The surface this binder covers is a patch of helix and loop on a flavin reductase family protein from the TACK group of archaea. It mixes aromatic and aliphatic side chains with lysines and asparagines.

The target sequence is: MLQGPNKVKVSLPPKLEFHFPCPIVLVTCGDIKRNNIIAIGAISHACIDPPMLGIAIGHARHSYKIIAASDGFVVNVPRGNQVKIVDFCGNFSGKNLDKFAACKLTAARSQKVSAPQILEFPINIECAMRERLNLGSHDFFFGEIVAIHVDESILDKSGKIDKTKLDPMTAFKESYWSLGEPLLSFGSTKSL

The binder is a nanobody, which starts as: QVQLVESGGGLVQTGGSLRLSCAASGRTYSIAIMGWFRQAPGKEREFVSSIVIDFGSTFYANSVKGRFTISRDNAKNTVYLQMNSLKAEDTAVYYCAAEGPRGNNLESVESYDYWGQGTQVTVSS

In silico complex, binder last:
């Protein structure tokens, strides 16, 4: 049922919840011999030039001290059929568990940072540590993108990432969701 | 609620083999890891082997590597421990254990939420 605009609002408590869909990625830290994998929903583009990403890491996480002392980290972007790996890594601590072994994943050497890549994930983004903001329960870490690796199998003929081959996903309302159909290409309204 | 029932224990001579089974029932969809522990008389319960349910990854204590093999039959919600080249020091009560998604350590007794009643394995020389 569609009605005309109704501008009545209801106030909710000021709590951080899934009020909007979030990215969901796996972040690797440490080095090829001693490493961890963590599931991160609190990731954002931070800067275009230099190209930077930001991630929020809670002080209670096993990886906090590892990342805080590291030269960088790797953002590994899952495809949809890897959702169980993402969920496992988000629910199990790496303190006494080798998550690469547990999930049958391969730690591959990175080019520019110490942290390994997850070989089986179609996109690996190497981030060099640049800045850190102390917040409350979390610090926000800013990494400059220094290398990007993409599986050839998820590219279209023009060399762009094909959404249907990547099958990206988002976290929303305590669930993992696939993307639906594209609504509109960027800049379409300029052609009018 | 998960219930675990072990079977397959018994008396065997040194160098022999046994196959233990652990059948899981109840809310088995919540089980992330299943494993085997053992307790010899006068000793603490110790890790033997585990398997990650969704991925099939296996882990072994050093004392059993190469001799024991853990496996799973997803259709039967059953985990097996194939024990070969048995030694006197393998004599113990063997317990099946299951760990939900909150698990932290595959080798720690404290990380497992559910336990079976145990099955005796006795290796005679």
């Amino acid at each position: 049922m569609l009605q005309g605009p109704n501008k009545v609002k209801v106030s909710l408590p000021p709590k951080l919840e899934f009020h909007f869909p979030c990215p969901i990625v796996l972040v690797t830290c440490g080095d090829i011999k001693r490493n961890n994998i963590i599931a991160i929903g609190a990731i954002s583009h931070a800067c275009i030039d230099p190209p930077m990403l930001g991630i929020a890491i809670g002080h209670a996480r096993h990886s906090y001290k590892i990342i805080a002392a590291s030269d960088g980290f790797v953002v590994n972007v899952p495809r949809g059929n890897q959702v169980k790996i993402v969920d496992f890594c988000g629910n199990f601590s790496g303190k006494n568990l080798d998550k690469f072994a547990a999930c049958k994943l391969t730690a591959a050497r990175s080019q520019k940072v110490s942290a390994p890549q997850i070989l089986e994930f179609p996109i690996n983004i190497e981030c060099a540590m640049r800045e850190r903001l102390n917040l409350g329960s979390h610090d926000f870490f800013f990494g400059e993108i220094v290398a990007i690796h993409v599986d050839e199998s998820i590219l279209d003929k023009s060399g762009k990432i094909d959404k249907t081959k990547l099958d990206p996903m988002t976290a929303f309302k305590e669930s993992y969701w696939s993307l639906g159909e594209p609504l509109l290409s960027f800049g379409s309204t300029k052609s009018l | 609620q998960v219930q675990l029932v072990e079977s397959g224990g018994g008396l065997v001579q040194t160098g022999g083999s046994l196959r233990l089974s652990c059948a899981a029932s109840g809310r088995t969809y919540s089980i992330a890891i299943m494993g085997w522990f053992r307790q010899a008389p006068g000793k603490e319960r110790e890790f033997v082997s585990s398997i990650v349910i969704d991925f099939g990854s296996t882990f072994y204590a050093n004392s059993v590597k190469g001799r024991f093999t853990i496996s799973r039959d997803n259709a039967k919600n059953t985990v097996y421990l194939q024990m070969n080249s048995l030694k006197a020091e393998d004599t113990a009560v063997y317990y099946c254990a299951a760990e939900g998604p909150r698990g932290n350590n595959l080798e720690s007794v404290e990380s497992y939420d559910y336990w079976g009643q145990g099955t005796q394995v006795t290796v005679s020389s």

Nothing here is measured: every structure and every effect on binding is a computed prediction. Numbering runs sequentially along each chain, with no antibody scheme. The residues replaced are always the binder's, and the partners they touch are the target's. Each mutant is built on the current lead, initially the starting design.

## Mutant 1

We begin with tyrosine in place of Ile33 in CDR1, which rests on target Phe92, and glycine in place of Phe59 in CDR2, which covers Ala101 and Ala102. In the model, the pair appears to impair binding severely. No reliable pose emerges. Glycine may leave the alanines bare, or tyrosine may crowd Phe92.

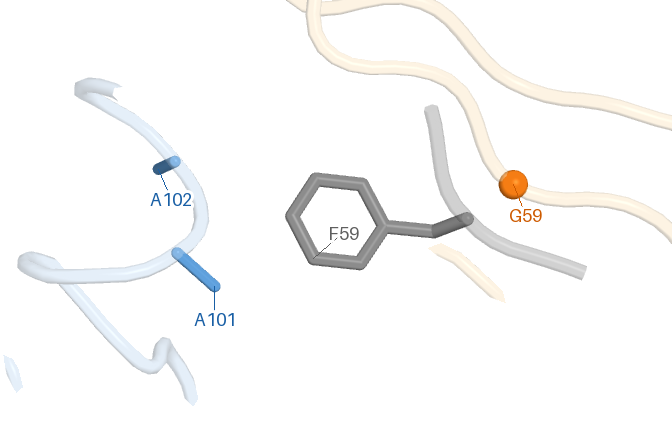
Glycine in place of Phe59 near Ala101 and Ala102, with the old side chain gray, the new orange and target residues blue. Throughout, dashed lines are the polar contacts of just the one model drawn; the text counts only contacts that most of the models share.

## Mutant 2

Next come leucine in place of Phe55, tyrosine in place of Gly56, tryptophan in place of Glu99 and isoleucine in place of Gly103. Phe55 lies against target Lys84, Ile85, Phe88 and Cys103, its backbone hydrogen-bonding to Lys104. Gly56 grazes Lys104, while the CDR3 residues Glu99 and Gly103 graze Phe92. The predicted result is a large loss against the current lead. Placement is uncertain, perhaps because leucine cannot match the ring's broad contact.

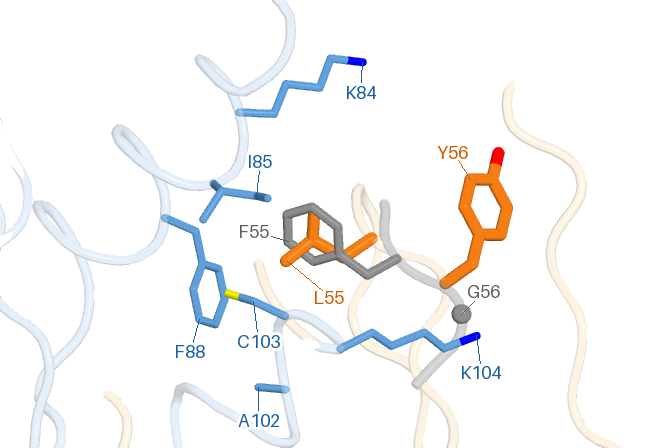
Leucine in place of Phe55 and tyrosine in place of Gly56, near target Phe88 and Lys104.

## Mutant 3

Here we have lysine in place of Ser57, which hydrogen-bonds to the backbone of target Ala101 and Ala102, and alanine in place of Asn105, which contacts Asn96. Carrying both, the binder is predicted to bind far worse. It has no dependable pose. Lysine loses the hydroxyl and may bring positive charge near target Lys104.

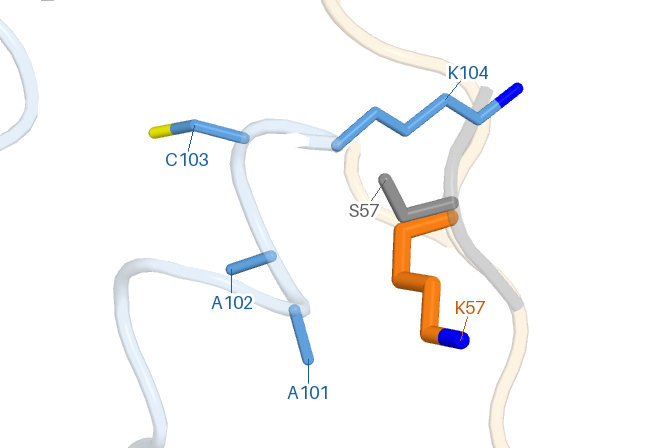
Lysine in place of Ser57, near target Ala102 and Lys104.

## Mutant 4

Now take proline in place of Ser57 and tyrosine in place of Phe59, both at target Ala101 and Ala102. Modeled with the target, this seems a much weaker binder. The model cannot place it confidently. Proline donates no hydrogen bond and could distort CDR2, though tyrosine may contribute.

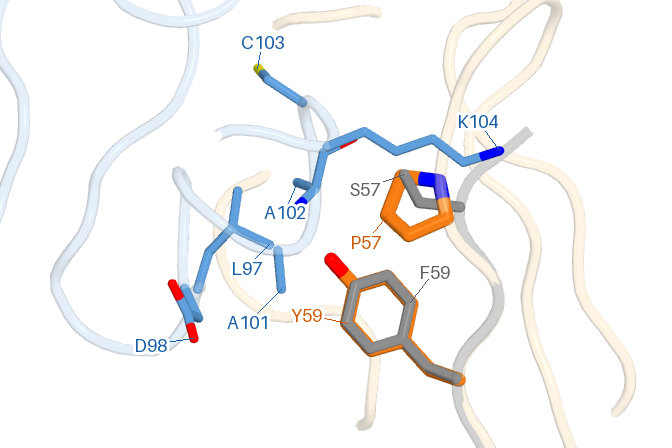
Proline in place of Ser57 and tyrosine in place of Phe59, overlaid on the lead's pose near target Ala101 and Ala102.

## Mutant 5

This mutant has glutamate in place of Asp54, tyrosine in place of Phe55, threonine in place of Glu99 and valine in place of Pro101. Asp54 forms a salt bridge with target Lys84, Phe55 lies on Ile85 and Phe88, Glu99 brushes Phe92, and Pro101 meets Asn91. The predicted grip is far looser. No trustworthy complex results, so even conservative CDR2 substitutions may upset the fit, though the CDR3 pair could be responsible.

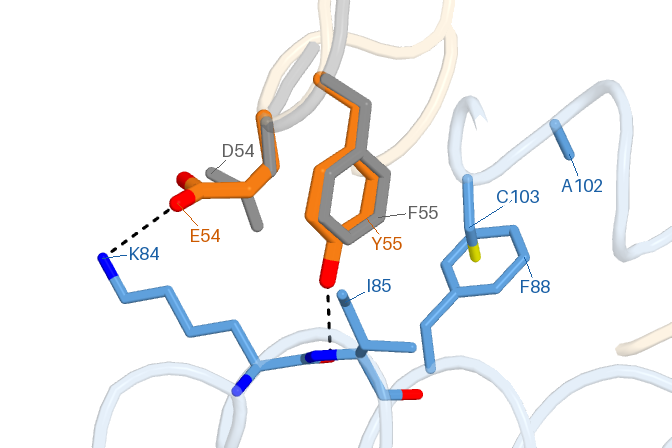
Glutamate in place of Asp54 and tyrosine in place of Phe55, near target Lys84 and Phe88.

## Mutant 6

Consider threonine in place of Ile33, on target Phe92, and glycine in place of Val52, on Phe88 and Ala102. These appear to weaken modeled binding sharply. The pose is unresolved. Both remove hydrophobic surface, probably leaving the target's rings poorly covered.

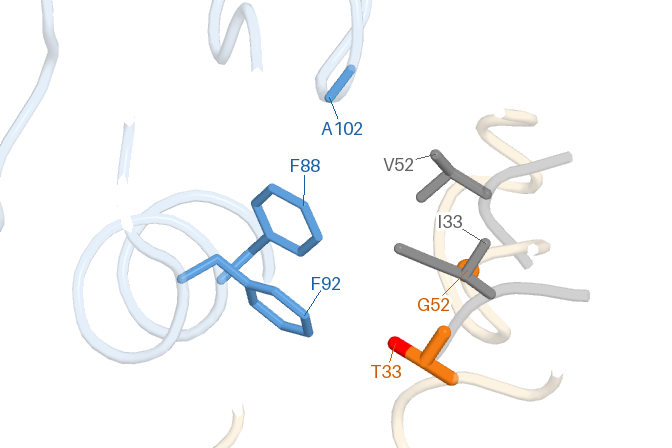
Threonine in place of Ile33 and glycine in place of Val52, near target Phe88 and Phe92.

## Mutant 7

We turn to methionine in place of Glu99, which skims target Phe92, and alanine in place of Ser108, which has no lasting contact. The prediction is a gain, and this becomes the current lead. Met99 still only skims Phe92 and Ala108 stays clear, so contacts do not explain it. A flexible, uncharged chain may suit the ring better than a carboxylate.

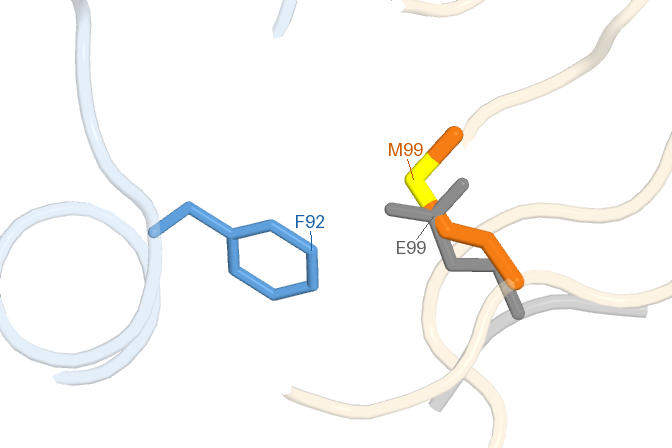
Methionine in place of Glu99, near target Phe92.

## Mutant 8

Here we put tyrosine in place of both Asn104, lightly touching target Ser93, Asn96 and Leu97, and Leu106, resting on Leu97. The binder is expected to bind far worse than the current lead. It finds no convincing position; two rings may be too bulky for this loop.

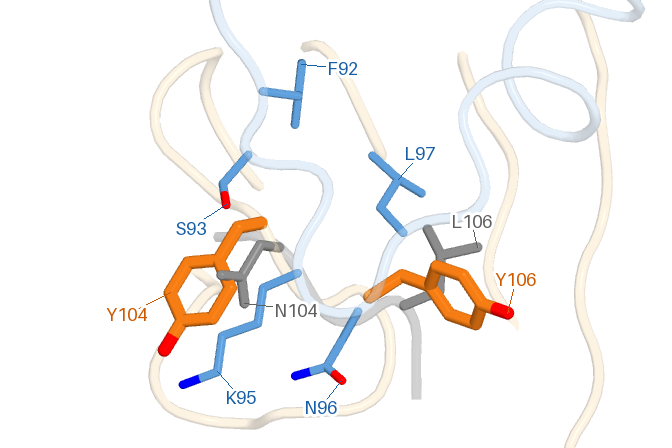
Tyrosine in place of Asn104 and Leu106, near target Asn96 and Leu97.

## Mutant 9

Next is lysine in place of Ala32, on target Phe92, with phenylalanine in place of Ser57, the hydrogen-bond donor to Ala101 and Ala102. The modeled mutant seems much weaker. Its placement is unreliable, plausibly because long or bulky side chains replace small ones in close quarters.

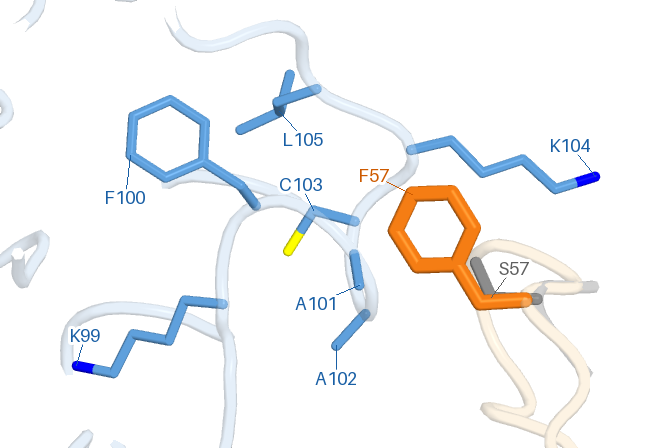
Phenylalanine in place of Ser57, overlaid on the lead's pose near target Ala101 and Ala102.

## Mutant 10

Now we have asparagine in place of Phe55, on the target patch around Phe88, and alanine in place of Gly103, just reaching Phe92. This form is predicted to hold on far less tightly. No pose is credible. A polar amide probably covers that patch badly, and even a methyl may hinder CDR3.

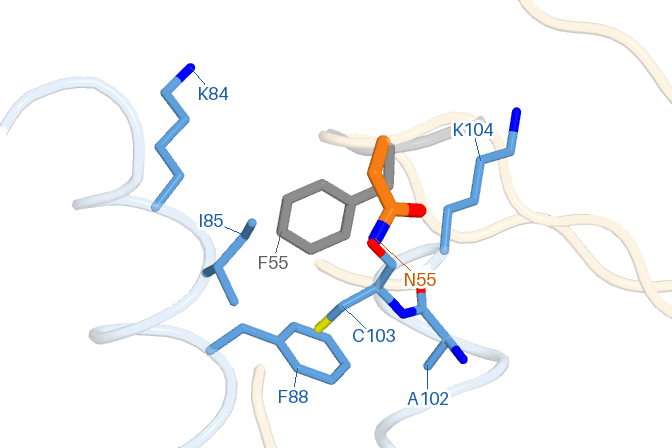
Asparagine in place of Phe55, overlaid on the lead's pose near target Ile85 and Phe88.

## Mutant 11

Take valine in place of Gly100, which brushes target Phe92, and glycine in place of Arg102, which has no steady partner. Together they appear to enhance modeled binding, giving a new lead. Val100 still only brushes Phe92, but Gly102 makes a backbone-to-backbone hydrogen bond with target Asn91, and binder Pro101 now packs against Phe92. Moving the flexible glycine may let CDR3 settle closer.

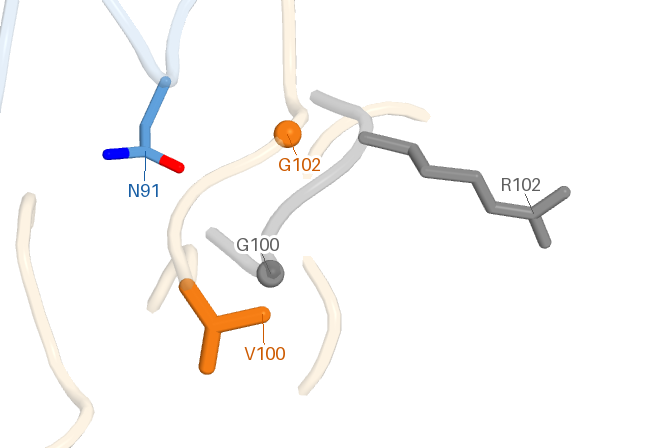
Valine in place of Gly100 and glycine in place of Arg102, near target Asn91.

## Mutant 12

This one has serine in place of both Ala32, on target Phe92, and Asn105, on Asn96. The computed result is rough parity, and the current lead stays. Ser32 keeps its contact, while Ser105 hardly reaches Asn96. A small residue seems sufficient at 32, and the packing at 105 looks dispensable.

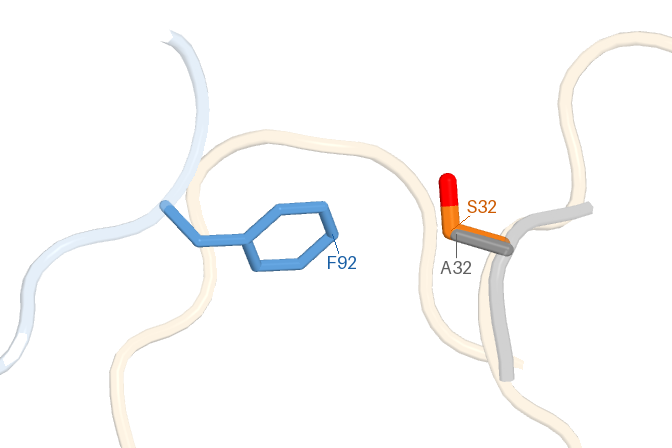
Serine in place of Ala32, near target Phe92.

## Mutant 13

Next come threonine in place of Ser57, bonded to target Ala101 and Ala102, and aspartate in place of Asn104, which now shares a backbone hydrogen bond with Asn96. The binder is predicted to bind worse. Thr57 keeps only the bond to Ala102, binder Phe59 loses Ala101, and Asp104 loses its bond to Asn96. The extra methyl or the new charge may nudge the loops out of position.

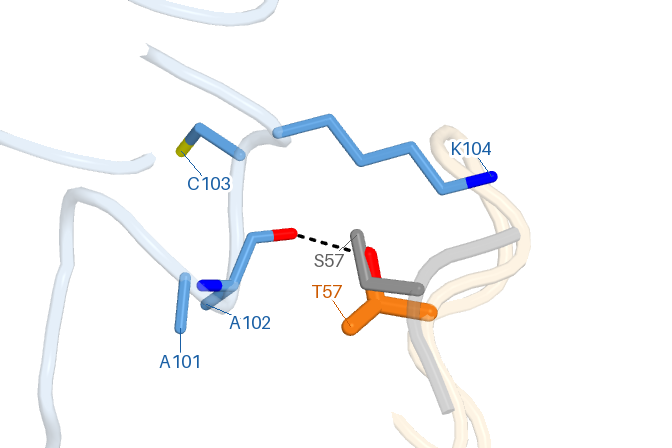
Threonine in place of Ser57, near target Ala101 and Ala102.

## Mutant 14

Here are phenylalanine in place of Val52, tyrosine in place of Ser57, isoleucine in place of Phe59 and tryptophan in place of Gly103. The first three meet target Ala102, while Gly103 grazes Phe92 and Ser93. In the model this seems a far weaker binder. There is no secure pose, and crowding by three new rings is a plausible cause.

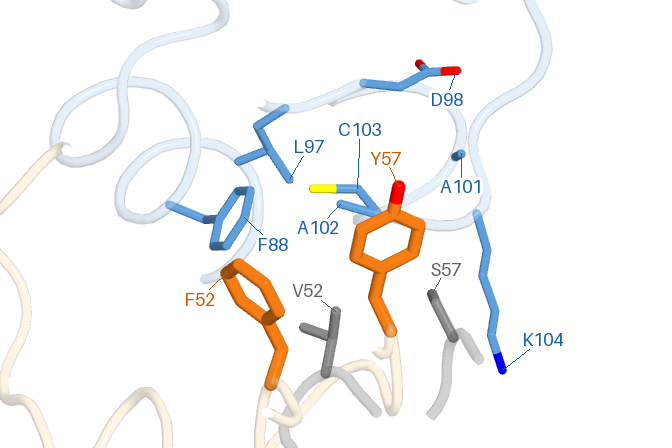
Phenylalanine in place of Val52 and tyrosine in place of Ser57, near target Phe88 and Ala102.

## Mutant 15

Consider glycine in place of both Ser57 and Asn104, methionine in place of Pro101 and phenylalanine in place of Gly103. The first two hydrogen-bond to target backbone; the others sit by Phe92. The expected grip is much looser. The complex is poorly defined, perhaps because the hydroxyl is gone and CDR3 changes shape.

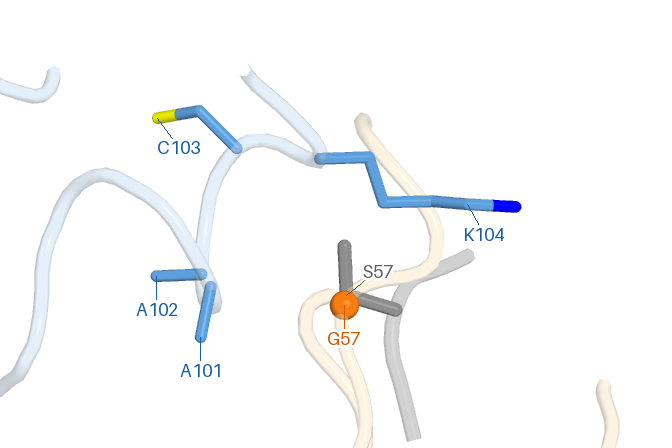
Glycine in place of Ser57, near target Ala101 and Ala102.

## Mutant 16

Now we model methionine in place of Gly56, alanine in place of Ser57, valine in place of Phe59 and leucine in place of Val100. Gly56 and Val100 skim target Lys104 and Phe92 respectively, while the other two hold Ala101 and Ala102. Predicted binding falls steeply. No firm pose appears; losing both hydroxyl and ring may release the alanines.

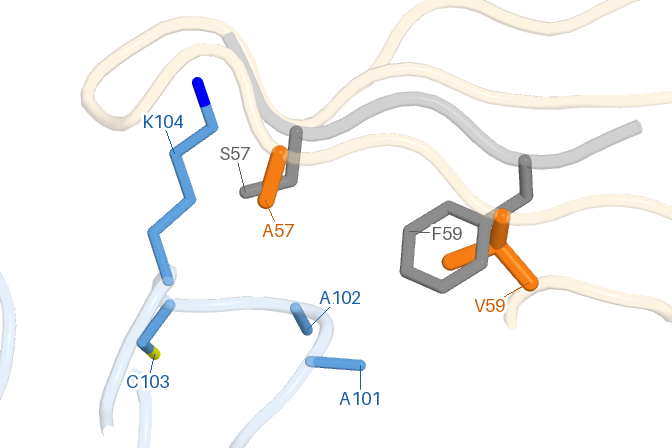
Alanine in place of Ser57 and valine in place of Phe59, near target Ala101 and Ala102.

## Mutant 17

We try proline in place of Val109 and asparagine in place of Asp113, CDR3 residues without steady target contact. Predicted binding is about level with the current lead, which stays. Neither new residue engages the target, which probably explains the tolerance.

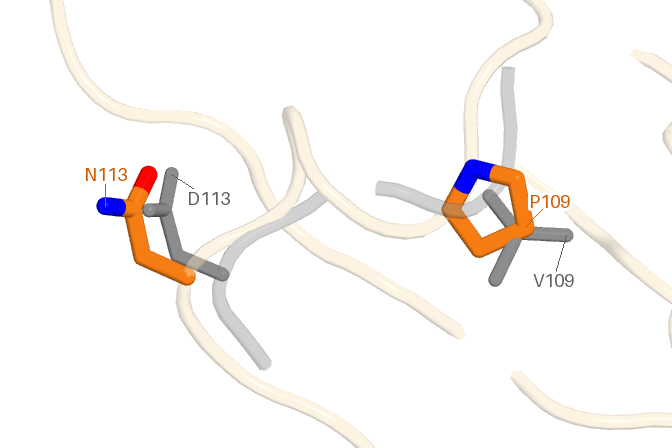
Proline in place of Val109 and asparagine in place of Asp113, with no target residue near enough to draw.

## Mutant 18

Here we combine leucine in place of Ile53, serine in place of Asn105, proline in place of Val109 and methionine in place of Ser111. Only Asn105 has a steady partner, target Asn96. The binder is predicted to bind better and takes the lead. Ser105 only grazes Asn96 and Leu97, and the other three stay clear. Yet binder Gly103 gains a backbone hydrogen bond with target Ser93, and Asn104 packs against Ser93, although Ser57 loses its bond to Ala101. The effect is probably indirect, through loop shape, and no single substitution can be credited.

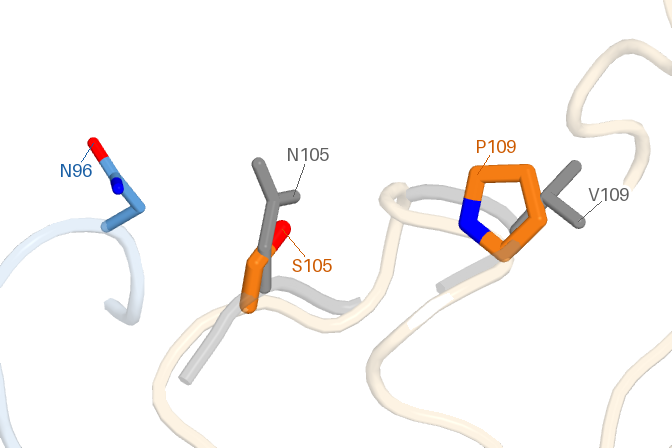
Serine in place of Asn105 and proline in place of Val109, with target Asn96.

## What the target asks for

The best design overall is mutant 18, which also carries the substitutions of mutants 7 and 11. It has a confidently modeled interface and is predicted to bind far better than the start.

Its sequence is: QVQLVESGGGLVQTGGSLRLSCAASGRTYSIAIMGWFRQAPGKEREFVSSIVLDFGSTFYANSVKGRFTISRDNAKNTVYLQMNSLKAEDTAVYYCAAMVPGGNSLEAPEMYDYWGQGTQVTVSS

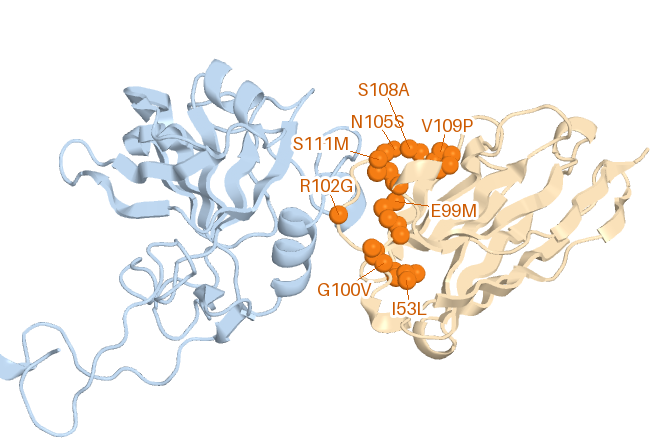
The final complex, with the target pale blue, the binder pale orange and side chains that differ from the start as orange spheres.

The predictions favor hydrophobic cover for target Phe88 and Phe92, supplied by binder Ala32, Ile33, Val52, Phe55, Met99 and Pro101, with Leu106 on target Leu97. In CDR2, they favor keeping Asp54 opposite target Lys84, the small hydroxyl of Ser57 against the backbone of Ala102, and the ring of Phe59 over Ala101 and Ala102. In CDR3, they favor Gly102, Gly103 and Asn104, whose backbones pair with target Asn91, Ser93 and Asn96.

They argue against replacing binder Phe55, Ser57, Phe59, Gly103 or Asn104, and against adding bulk in these tight spots. Every mutant altering those residues loses in the model, although always with other substitutions alongside. The room for predicted improvement lies mostly at the interface's edge and in the residues that shape CDR3.